The target is peptide-methionine (R)-S-oxide reductase: MNTKKLTPEQHHILEEKGTEPPFSGTLLHNTKKGTYRCAACGNEIFSSDTKFDSDCGWPSFSDAKKGSIKLSEDNSLGIKRIEVTCTHCGGHLGHLFDDGPKPTGKRYCINSLAMEFKEKK

The starting antibody Fv, its heavy chain (HC) and light chain (LC) each numbered sequentially, is: VH: EVQLVQSGAEVKKPGASVKVSCKASGYTFTDYAFHWVRQAPGQGLEWIGGINAYDGATIYRRKFQGRVTMTADTSTSTVYMELSSLRSEDTAVYYCARDGIAGMDYWGQGTLVTVSS VL: DVQVTQSPSSLSASVGDRVTITCRSSQSLLNSDASKLSSWYLHKPGKAPQLLIYEISRRASGVPDRFSGSGSGTDFTLTISSLQPEDFATYYCMQVSRVRYTFGQGTKVEIK

Backbone model:
């Protein structure tokens, strides 16, 4: 699955497909320039340039780095959602919604605990 | 071990304010959100609002908007709730709870606030 | 803000009975992962609330396996498979809509 030792909280998200509470994440209001990487394997997934405030309670991105994520159907709650996983390690990151800003129209709604931020210097 | 310890009971007159504290220990304070929940006599649990302990951002139930202020002090690992313009129906036990991966898993012991003439 | 309604408001039961409590949200939580954050709490007079179930069906640490949760969409259920003397309490569901939390009105479980 991954080559990094995860905290129990990170393991719950990445490996057990858990969801952190809304409004709780340390990256939720991060405005620094840099990249968001999978917490399990370090794969670069989102640029700070695609991050936006969506008022959903989780870090939100309008686009992902090409080839960094896999999308799959998730019907686990009796509703159809699109799961977002890391292509490198398969870790669960969050879900994709179609109510994002133009031009992509996409909102990647991603658990803060699934990511590590590397600031651009 | 995780503990949330709240300040003691308060008696207030209508129109006054009350500030309740909740001191956290046994874990990294800024990794969790906190919520305030009350129970008035004979009533159910009522969510008041929450605070992100990392950045201090707050969300309040609309009913309390304009009367409640929540703050966090990372140097003392303490969250506060201040409720102003008190009314008799604000008489309740007030709880703080942390909110994380496993839900609201730890709660303070509760603080009775009595509003009477 | 959503309304969250529990059913029943109260019930009487004997030790050993199977108890089912339902919780309904007035809105579906579409376009949000908040739909996963349905939880159940036990509350006794003079004590803080106790988490039983989080993320619809996950049992909190130390909670006996007689407690189970299920549901989807707007409808959620707490089941106690064999009621014990310590289970007489008021039970609350909680739902999340965006970033705001709402408790159900509560279900009081009393000894018959």
């Amino acid at each position: 699955m991954n080559t990094k030792k995860l905290t129990p909280e990170q393991h719950h998200i990445l490996e057990e497909k858990g969801t952190e509470p809304p409004f709780s994440g340390t990256l939720l209001h991060n405005t620094k320039k840099g990249t968001y990487r999978c917490a399990a394997c370090g794969n670069e997934i989102f640029s700070s340039d695609t991050k936006f405030d969506s008022d959903c309670g989780w870090p939100s991105f309008s686009d992902a780095k090409k080839g960094s994520i896999k999308l799959s159907e998730d019907n686990s709650l009796g509703i159809k959602r699109i799961e977002v996983t890391c292509t490198h390690c398969g870790g669960h990151l969050g879900h994709l919604f179609d109510d994002g800003p133009k031009p992509t129209g996409k909102r990647y709604c991603i658990n803060s605990l699934a990511m590590e931020f590397k600031e651009k210097k | 071990e995780v503990q949330l310890v709240q300040s003691g009971a308060e008696v207030k007159k209508p129109g006054a304010s009350v500030k309740v504290s909740c001191k956290a220990s046994g874990y990294t304070f800024t990794d969790y959100a906190f919520h305030w929940v009350r129970q008035a006599p004979g009533q159910g649990l009522e969510w008041i609002g929450g605070i992100n302990a990392y950045d201090g951002a707050t969300i309040y139930r609309r009913k309390f908007q304009g009367r409640v202020t929540m703050t966090a002090d990372t140097s003392t690992s303490t969250v506060y709730m201040e409720l102003s313009s008190l009314r008799s129906e604000d008489t309740a036990v007030y709880y703080c709870a942390r909110d994380g991966i496993a839900g609201m898993d730890y709660w303070g012991q509760g603080t009775l606030v009595t509003v009477s003439s | 803000d959503v309304q969250v309604t529990q059913s029943p408001s109260s019930l009487s039961a004997s030790v050993g009975d199977r108890v089912t409590i339902t919780c309904r949200s007035s809105q579906s939580l579409l376009n949000s992962d908040a739909s996963k954050l349905s939880s159940w709490y036990l509350h006794k007079p003079g004590k803080a609330p106790q988490l039983l179930i989080y993320e619809i069906s996950r049992r909190a640490s130390g909670v006996p396996d007689r407690f189970s949760g299920s549901g989807s969409g707007t409808d959620f259920t707490l089941t106690i498979s064999s009621l014990q003397p310590e289970d007489f309490a008021t039970y609350y569901c909680m739902q999340v809509s965006r970033v705001r939390y709402t408790f159900g009105q509560g279900t009081k479980v009393e000894i018959k």

Every structure and binding effect here is computed, and none has been measured.

## Mutant 1: HC D55E

HC D55, in CDR-H2, rests against target H29 and hydrogen-bonds to it. Would a glutamate here bind any differently in the prediction?

Yes, it is predicted to bind more weakly. HC E55 keeps both contacts and even adds a hydrogen bond to the backbone of target H29, so the contacts do not explain the loss. The starting sequence remains our working design.

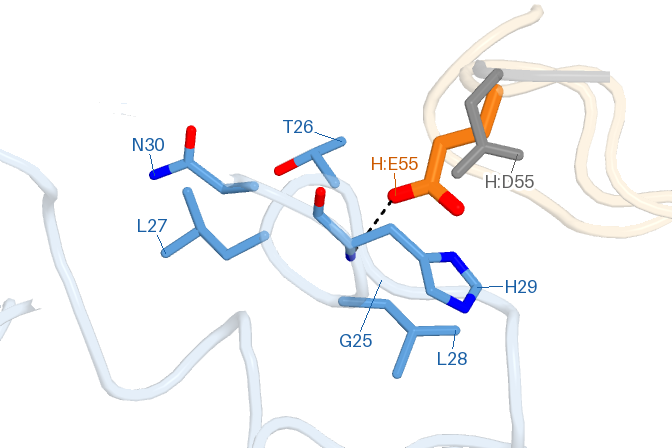
HC D55E near target T26 and H29, with the old side chain gray, the new one orange and target residues blue. In every panel, a dashed line is a polar contact in that particular model; the text goes by what most predictions agree on, which may be fewer bonds.

## Mutant 2: HC I101L

HC I101, in CDR-H3, nestles among target E9, H12, I13 and E20. Tell me, does its isomer leucine gain or lose affinity?

It loses predicted affinity. HC L101 only grazes target H12, and new contacts elsewhere with target E9 and L77 do not compensate. Leucine branches farther from the backbone than isoleucine, a shape that probably fits this spot poorly. We keep isoleucine.

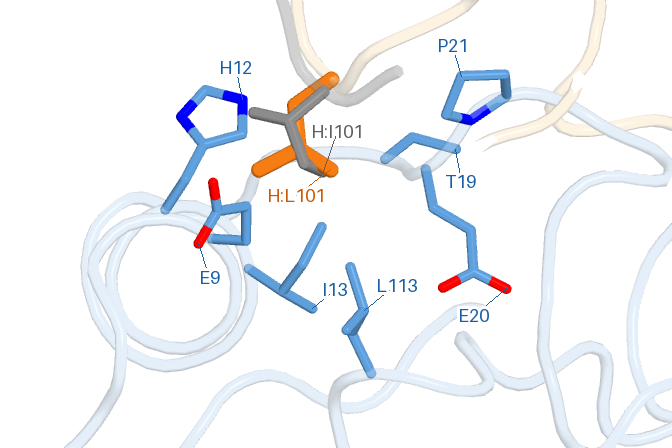
HC I101L with target E9, H12, I13 and E20.

## Mutant 3: LC L30N/S35R/R58I

In CDR-L1, LC L30 and S35 just brush target I79 and L77, respectively. LC R58, in CDR-L2, lies against target H12 and hydrogen-bonds to the backbone of target E16. With all three changed, would the complex be more or less stable?

Less stable, the model says, so we keep none. LC N30 settles against target I79, but LC R35 hardly reaches target L77, and LC I58 loses the backbone bond and most of the histidine contact. Hydrogen bonds to target H95 and R107 also disappear. Losing the reach of LC R58 is a plausible cause, though it is not isolated.

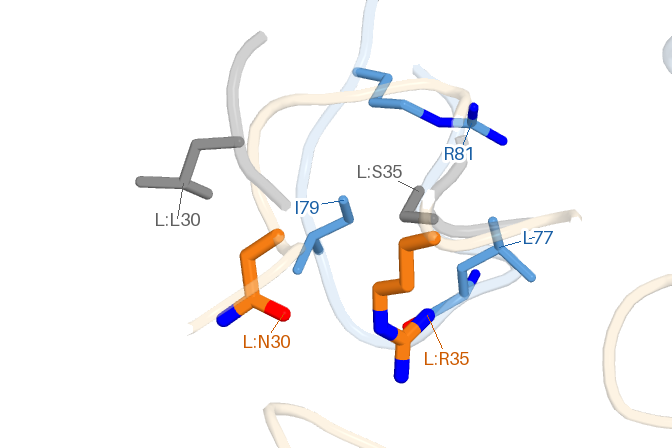
LC L30N/S35R with target L77, I79 and R81.

## Mutant 4: LC S35P

Now only LC S35 changes, the serine that skims target L77. In the model, does proline tighten or loosen the complex?

It tightens the modelled complex, and LC S35P enters the working design. The proline makes no lasting target contact, while LC E55 gains one with target G18 and LC N31 loses one with target F97. Because proline restricts the backbone, the benefit may come from shaping CDR-L1.

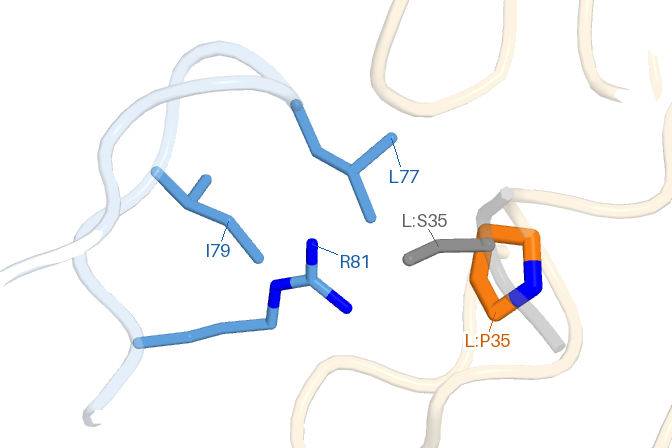
LC S35P with target L77, I79 and R81.

## Mutant 5: HC I51Y/N52Q/D55N

In CDR-H2, HC I51 scarcely meets target F23, HC N52 hydrogen-bonds to the backbone of target F23 and G25, and HC D55 bonds to target H29. Would these three changes alter binding?

Yes, predicted binding is far weaker, and the working design stands. HC Y51 stays marginal, HC Q52 bonds to the backbone of target F23 and S24, and HC N55 nearly lets go of target H29. HC A33 also loses target S24. The longer glutamine may displace its neighbors, but any of the changes could contribute.

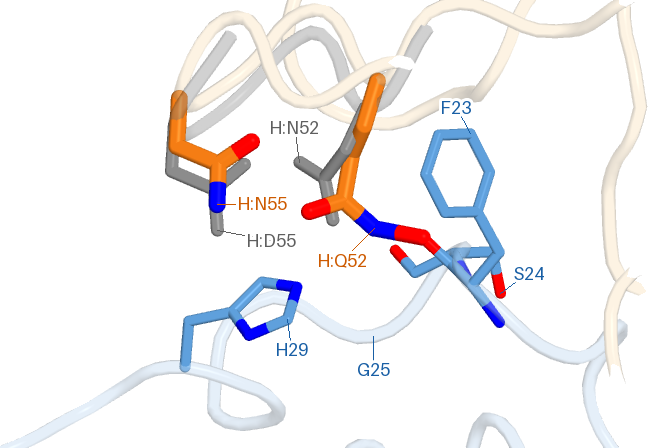
HC N52Q/D55N with target F23, S24, G25 and H29.

## Mutant 6: HC D99E/LC D33N

HC D99, in CDR-H3, leans on target P21. LC D33, in CDR-L1, touches target W58 and H95, hydrogen-bonds to that histidine and forms a salt bridge with target R81. Can you tell me whether this mutant gains or loses affinity?

It loses a great deal of predicted affinity and is set aside. HC E99 still meets target P21. LC N33 touches target T19 and W58 and bonds to target H95 and the C109 backbone, but the salt bridge is gone. The lost charge may matter, as may the glutamate's extra length.

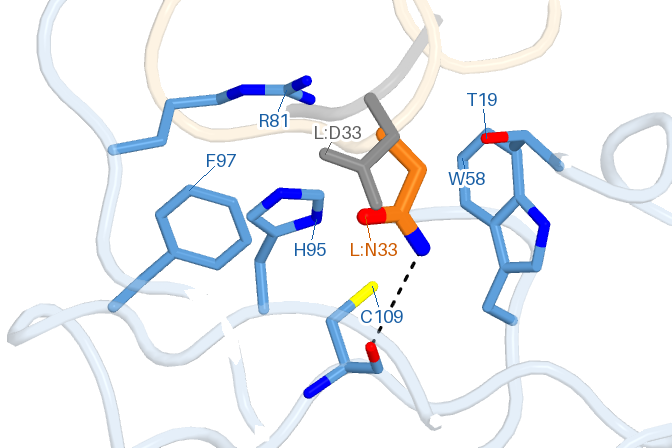
LC D33N with target T19, W58, R81, H95 and C109.

## Mutant 7: LC D33T

Take LC D33 alone, with its links to target R81, H95 and W58. If threonine went in, would the complex be more or less stable?

The computed complex is less stable, so aspartate stays. LC T33 lies against target H95 and F97, without the salt bridge, the hydrogen bond or the tryptophan contact. Its packing apparently falls short of repaying those losses.

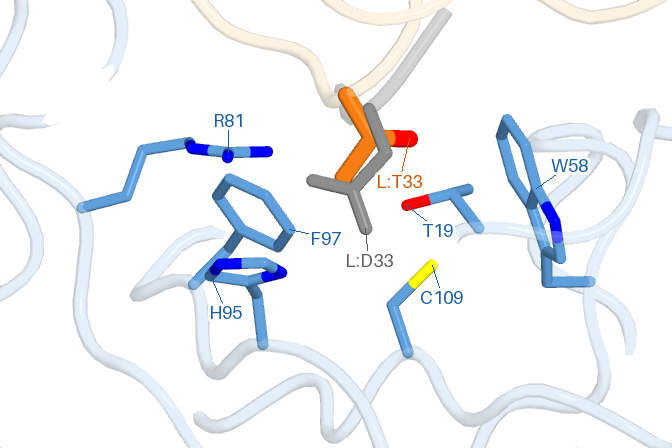
LC D33T with target W58, R81, H95 and F97.

## Mutant 8: LC N31E

LC N31, in CDR-L1, hydrogen-bonds through its backbone to target R107. Does glutamate tighten or loosen the modelled complex?

It loosens the complex in the model, and we keep asparagine. The backbone bond survives, while LC D33 trades packing against target H95 for target T19. A longer, charged side chain may sit awkwardly here, near target D99, though the contacts offer no clear explanation.

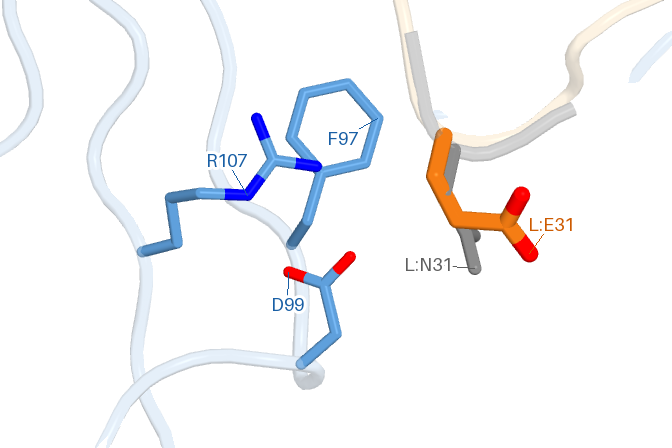
LC N31E with target F97, D99 and R107.

## Mutant 9: HC A33T/I101V

HC A33, in CDR-H1, touches target S24, and HC I101 now contacts target E9, H12, I13, T19 and E20. Would enlarging the first and trimming the second make the antibody bind any differently?

Yes, it is expected to bind more strongly, and both changes join the working design. HC T33 reaches target F23 as well as S24, HC V101 holds target E9, H12 and E20, and LC N31 regains target F97. Valine shares the early branching of isoleucine that leucine lacks, which may preserve the fit while threonine adds surface. Neither change can take sole credit.

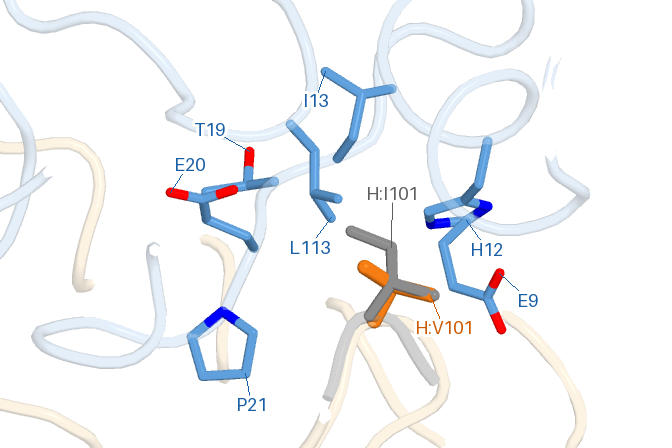
HC I101V with target E9, H12, I13 and E20.

## Mutant 10: HC V101S/LC K36V/LC Y101V

HC V101 sits against target E9, H12 and E20. LC K36, in CDR-L1, bonds to the backbone of target K17 and touches target L77, while LC Y101, in CDR-L3, covers target P22. Tell me, with three smaller side chains, is affinity gained or lost?

Predicted affinity falls sharply, and we keep none of them. The model cannot place this antibody reliably, so its new contacts are unknown. Shrinking three contact residues together probably removes too much support.

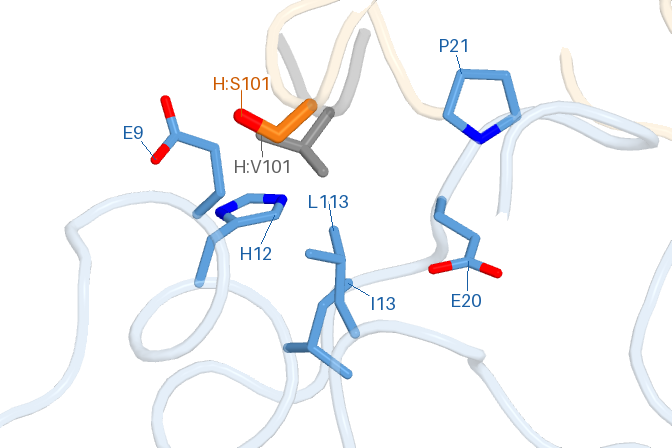
HC V101S, laid onto the earlier design's pose, with target E9, H12, I13 and E20.

## Mutant 11: HC I51N/HC D55H/LC L37I

HC I51 grazes target F23, HC D55 bonds to target H29, and LC L37, in CDR-L1, fits against target T19, P22 and W58. Would these changes leave the complex more or less stable?

About equally stable in the prediction, so the working design is unchanged. HC N51 has no persistent contact, HC H55 rests on target H29, and LC I37 keeps leucine's partners and adds target P21. LC V96, however, loses target P22. The changes may each be tolerated, or their effects may cancel.

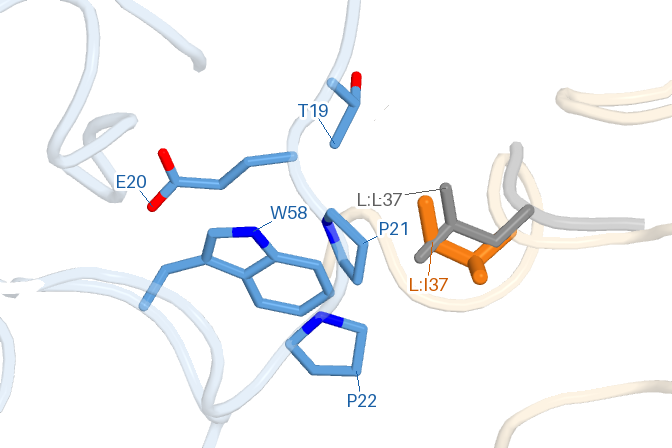
LC L37I with target T19, P21, P22 and W58.

## Mutant 12: HC Y54H/HC A102Y/LC D33P

HC Y54, in CDR-H2, touches target T26, and HC A102, in CDR-H3, has no regular partner. LC D33 has its salt bridge to target R81 and its hydrogen bond to target H95. In the model, do these changes tighten or loosen the complex?

They tighten the modelled complex, and all three are carried forward. HC H54 retains target T26, while HC Y102 lies against target H12 and bonds to the backbone of target P8. LC P33 exchanges the polar links for packing against target W58, F97 and C109. Proline's ring may suit that nonpolar patch better than threonine does, but the new tyrosine could also account for the gain.

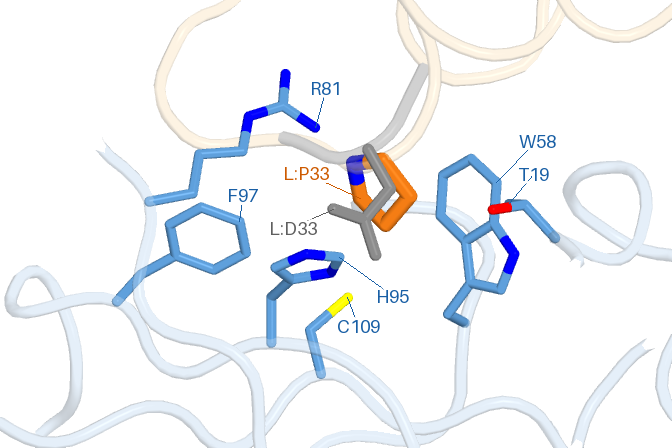
LC D33P with target W58, R81, F97 and C109.

## Mutant 13: HC N52K/LC N31R/LC I56M

HC N52 bonds to the backbone of target F23. LC N31 now touches target F97 and bonds to target D99 and R107, while LC I56, in CDR-L2, brushes target L77. Would three longer side chains bind any differently?

Yes, more weakly by prediction, so none is kept. HC K52 retains the backbone bond and presses on target F23 and S24, and LC M56 reaches target L77. LC R31 keeps its backbone bond and touches target D99, but loses the hydrogen bond there and the contact with target F97. HC T33 and LC Y101 also lose packing, which suggests that the added length disturbs the surrounding fit.

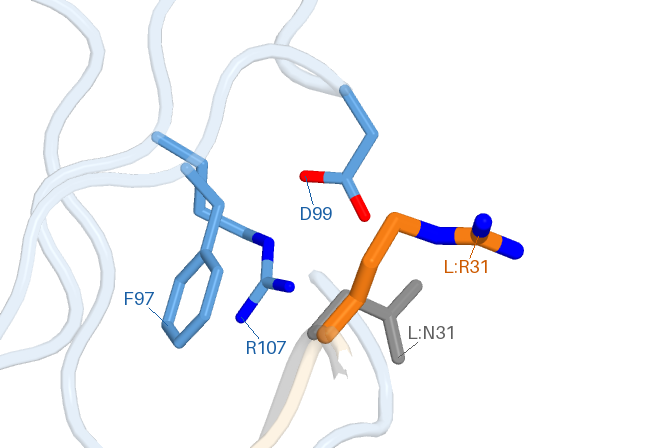
LC N31R with target F97, D99 and R107.

## Mutant 14: LC L30H/L37W

LC L30 now rests on target I79, and LC L37 on target T19 and W58. Can you tell me whether replacing both leucines with aromatic residues gains or loses affinity?

The predicted loss is large, and both leucines stay. LC H30 keeps target I79, but LC W37 meets target P21 in place of T19 and W58, and LC P33 loses target F97. Tryptophan is probably too bulky for a site that accommodates leucine or isoleucine, although the histidine may contribute.

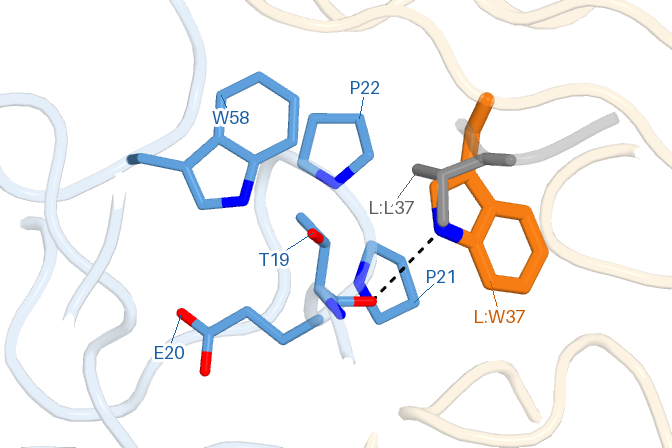
LC L37W with target T19, P21 and W58.

## What the predictions favor

The best design is mutant 12, which carries HC A33T/Y54H/I101V/A102Y and LC D33P/S35P. Its interface is modelled with confidence, and it is predicted to bind far better than the start.

Its sequence is: VH: EVQLVQSGAEVKKPGASVKVSCKASGYTFTDYTFHWVRQAPGQGLEWIGGINAHDGATIYRRKFQGRVTMTADTSTSTVYMELSSLRSEDTAVYYCARDGVYGMDYWGQGTLVTVSS VL: DVQVTQSPSSLSASVGDRVTITCRSSQSLLNSPAPKLSSWYLHKPGKAPQLLIYEISRRASGVPDRFSGSGSGTDFTLTISSLQPEDFATYYCMQVSRVRYTFGQGTKVEIK

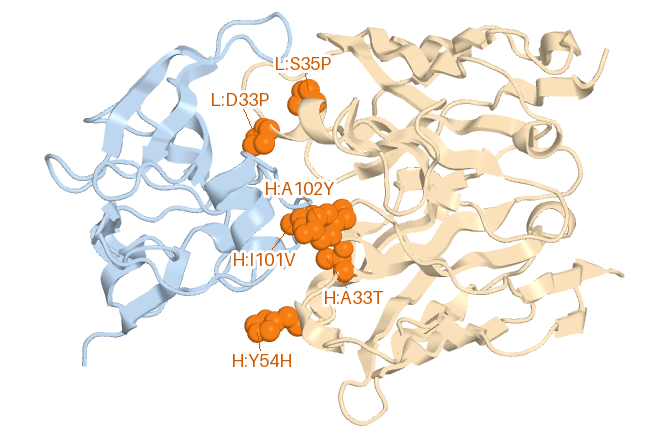
The whole final complex, with the target pale blue, the binder pale orange and side chains that differ from the start as orange spheres.

So what does this target want? At the target helix bearing E9, H12 and I13, the predictions favor a beta-branched hydrophobic residue at HC 101, with HC Y102, LC E55 and LC R58 gathered around target H12. Along target P21 to T26, they favor compact residues at HC 33 and 52, supported by HC D99 and LC Y101.

Around target W58 and F97, they favor asparagine at LC 31, a medium aliphatic side chain at LC 37, and proline nearby at LC 35, the only change that improves predicted binding when made alone. LC 33 appears to need either aspartate's salt bridge or proline's nonpolar packing.

The predictions argue against leucine at HC 101, threonine at LC 33, and glutamate at HC 55 or LC 31. With less certainty, because the changes come in groups, they also discourage lengthening HC 52, putting a large ring at LC 37, and shrinking several contact residues at once.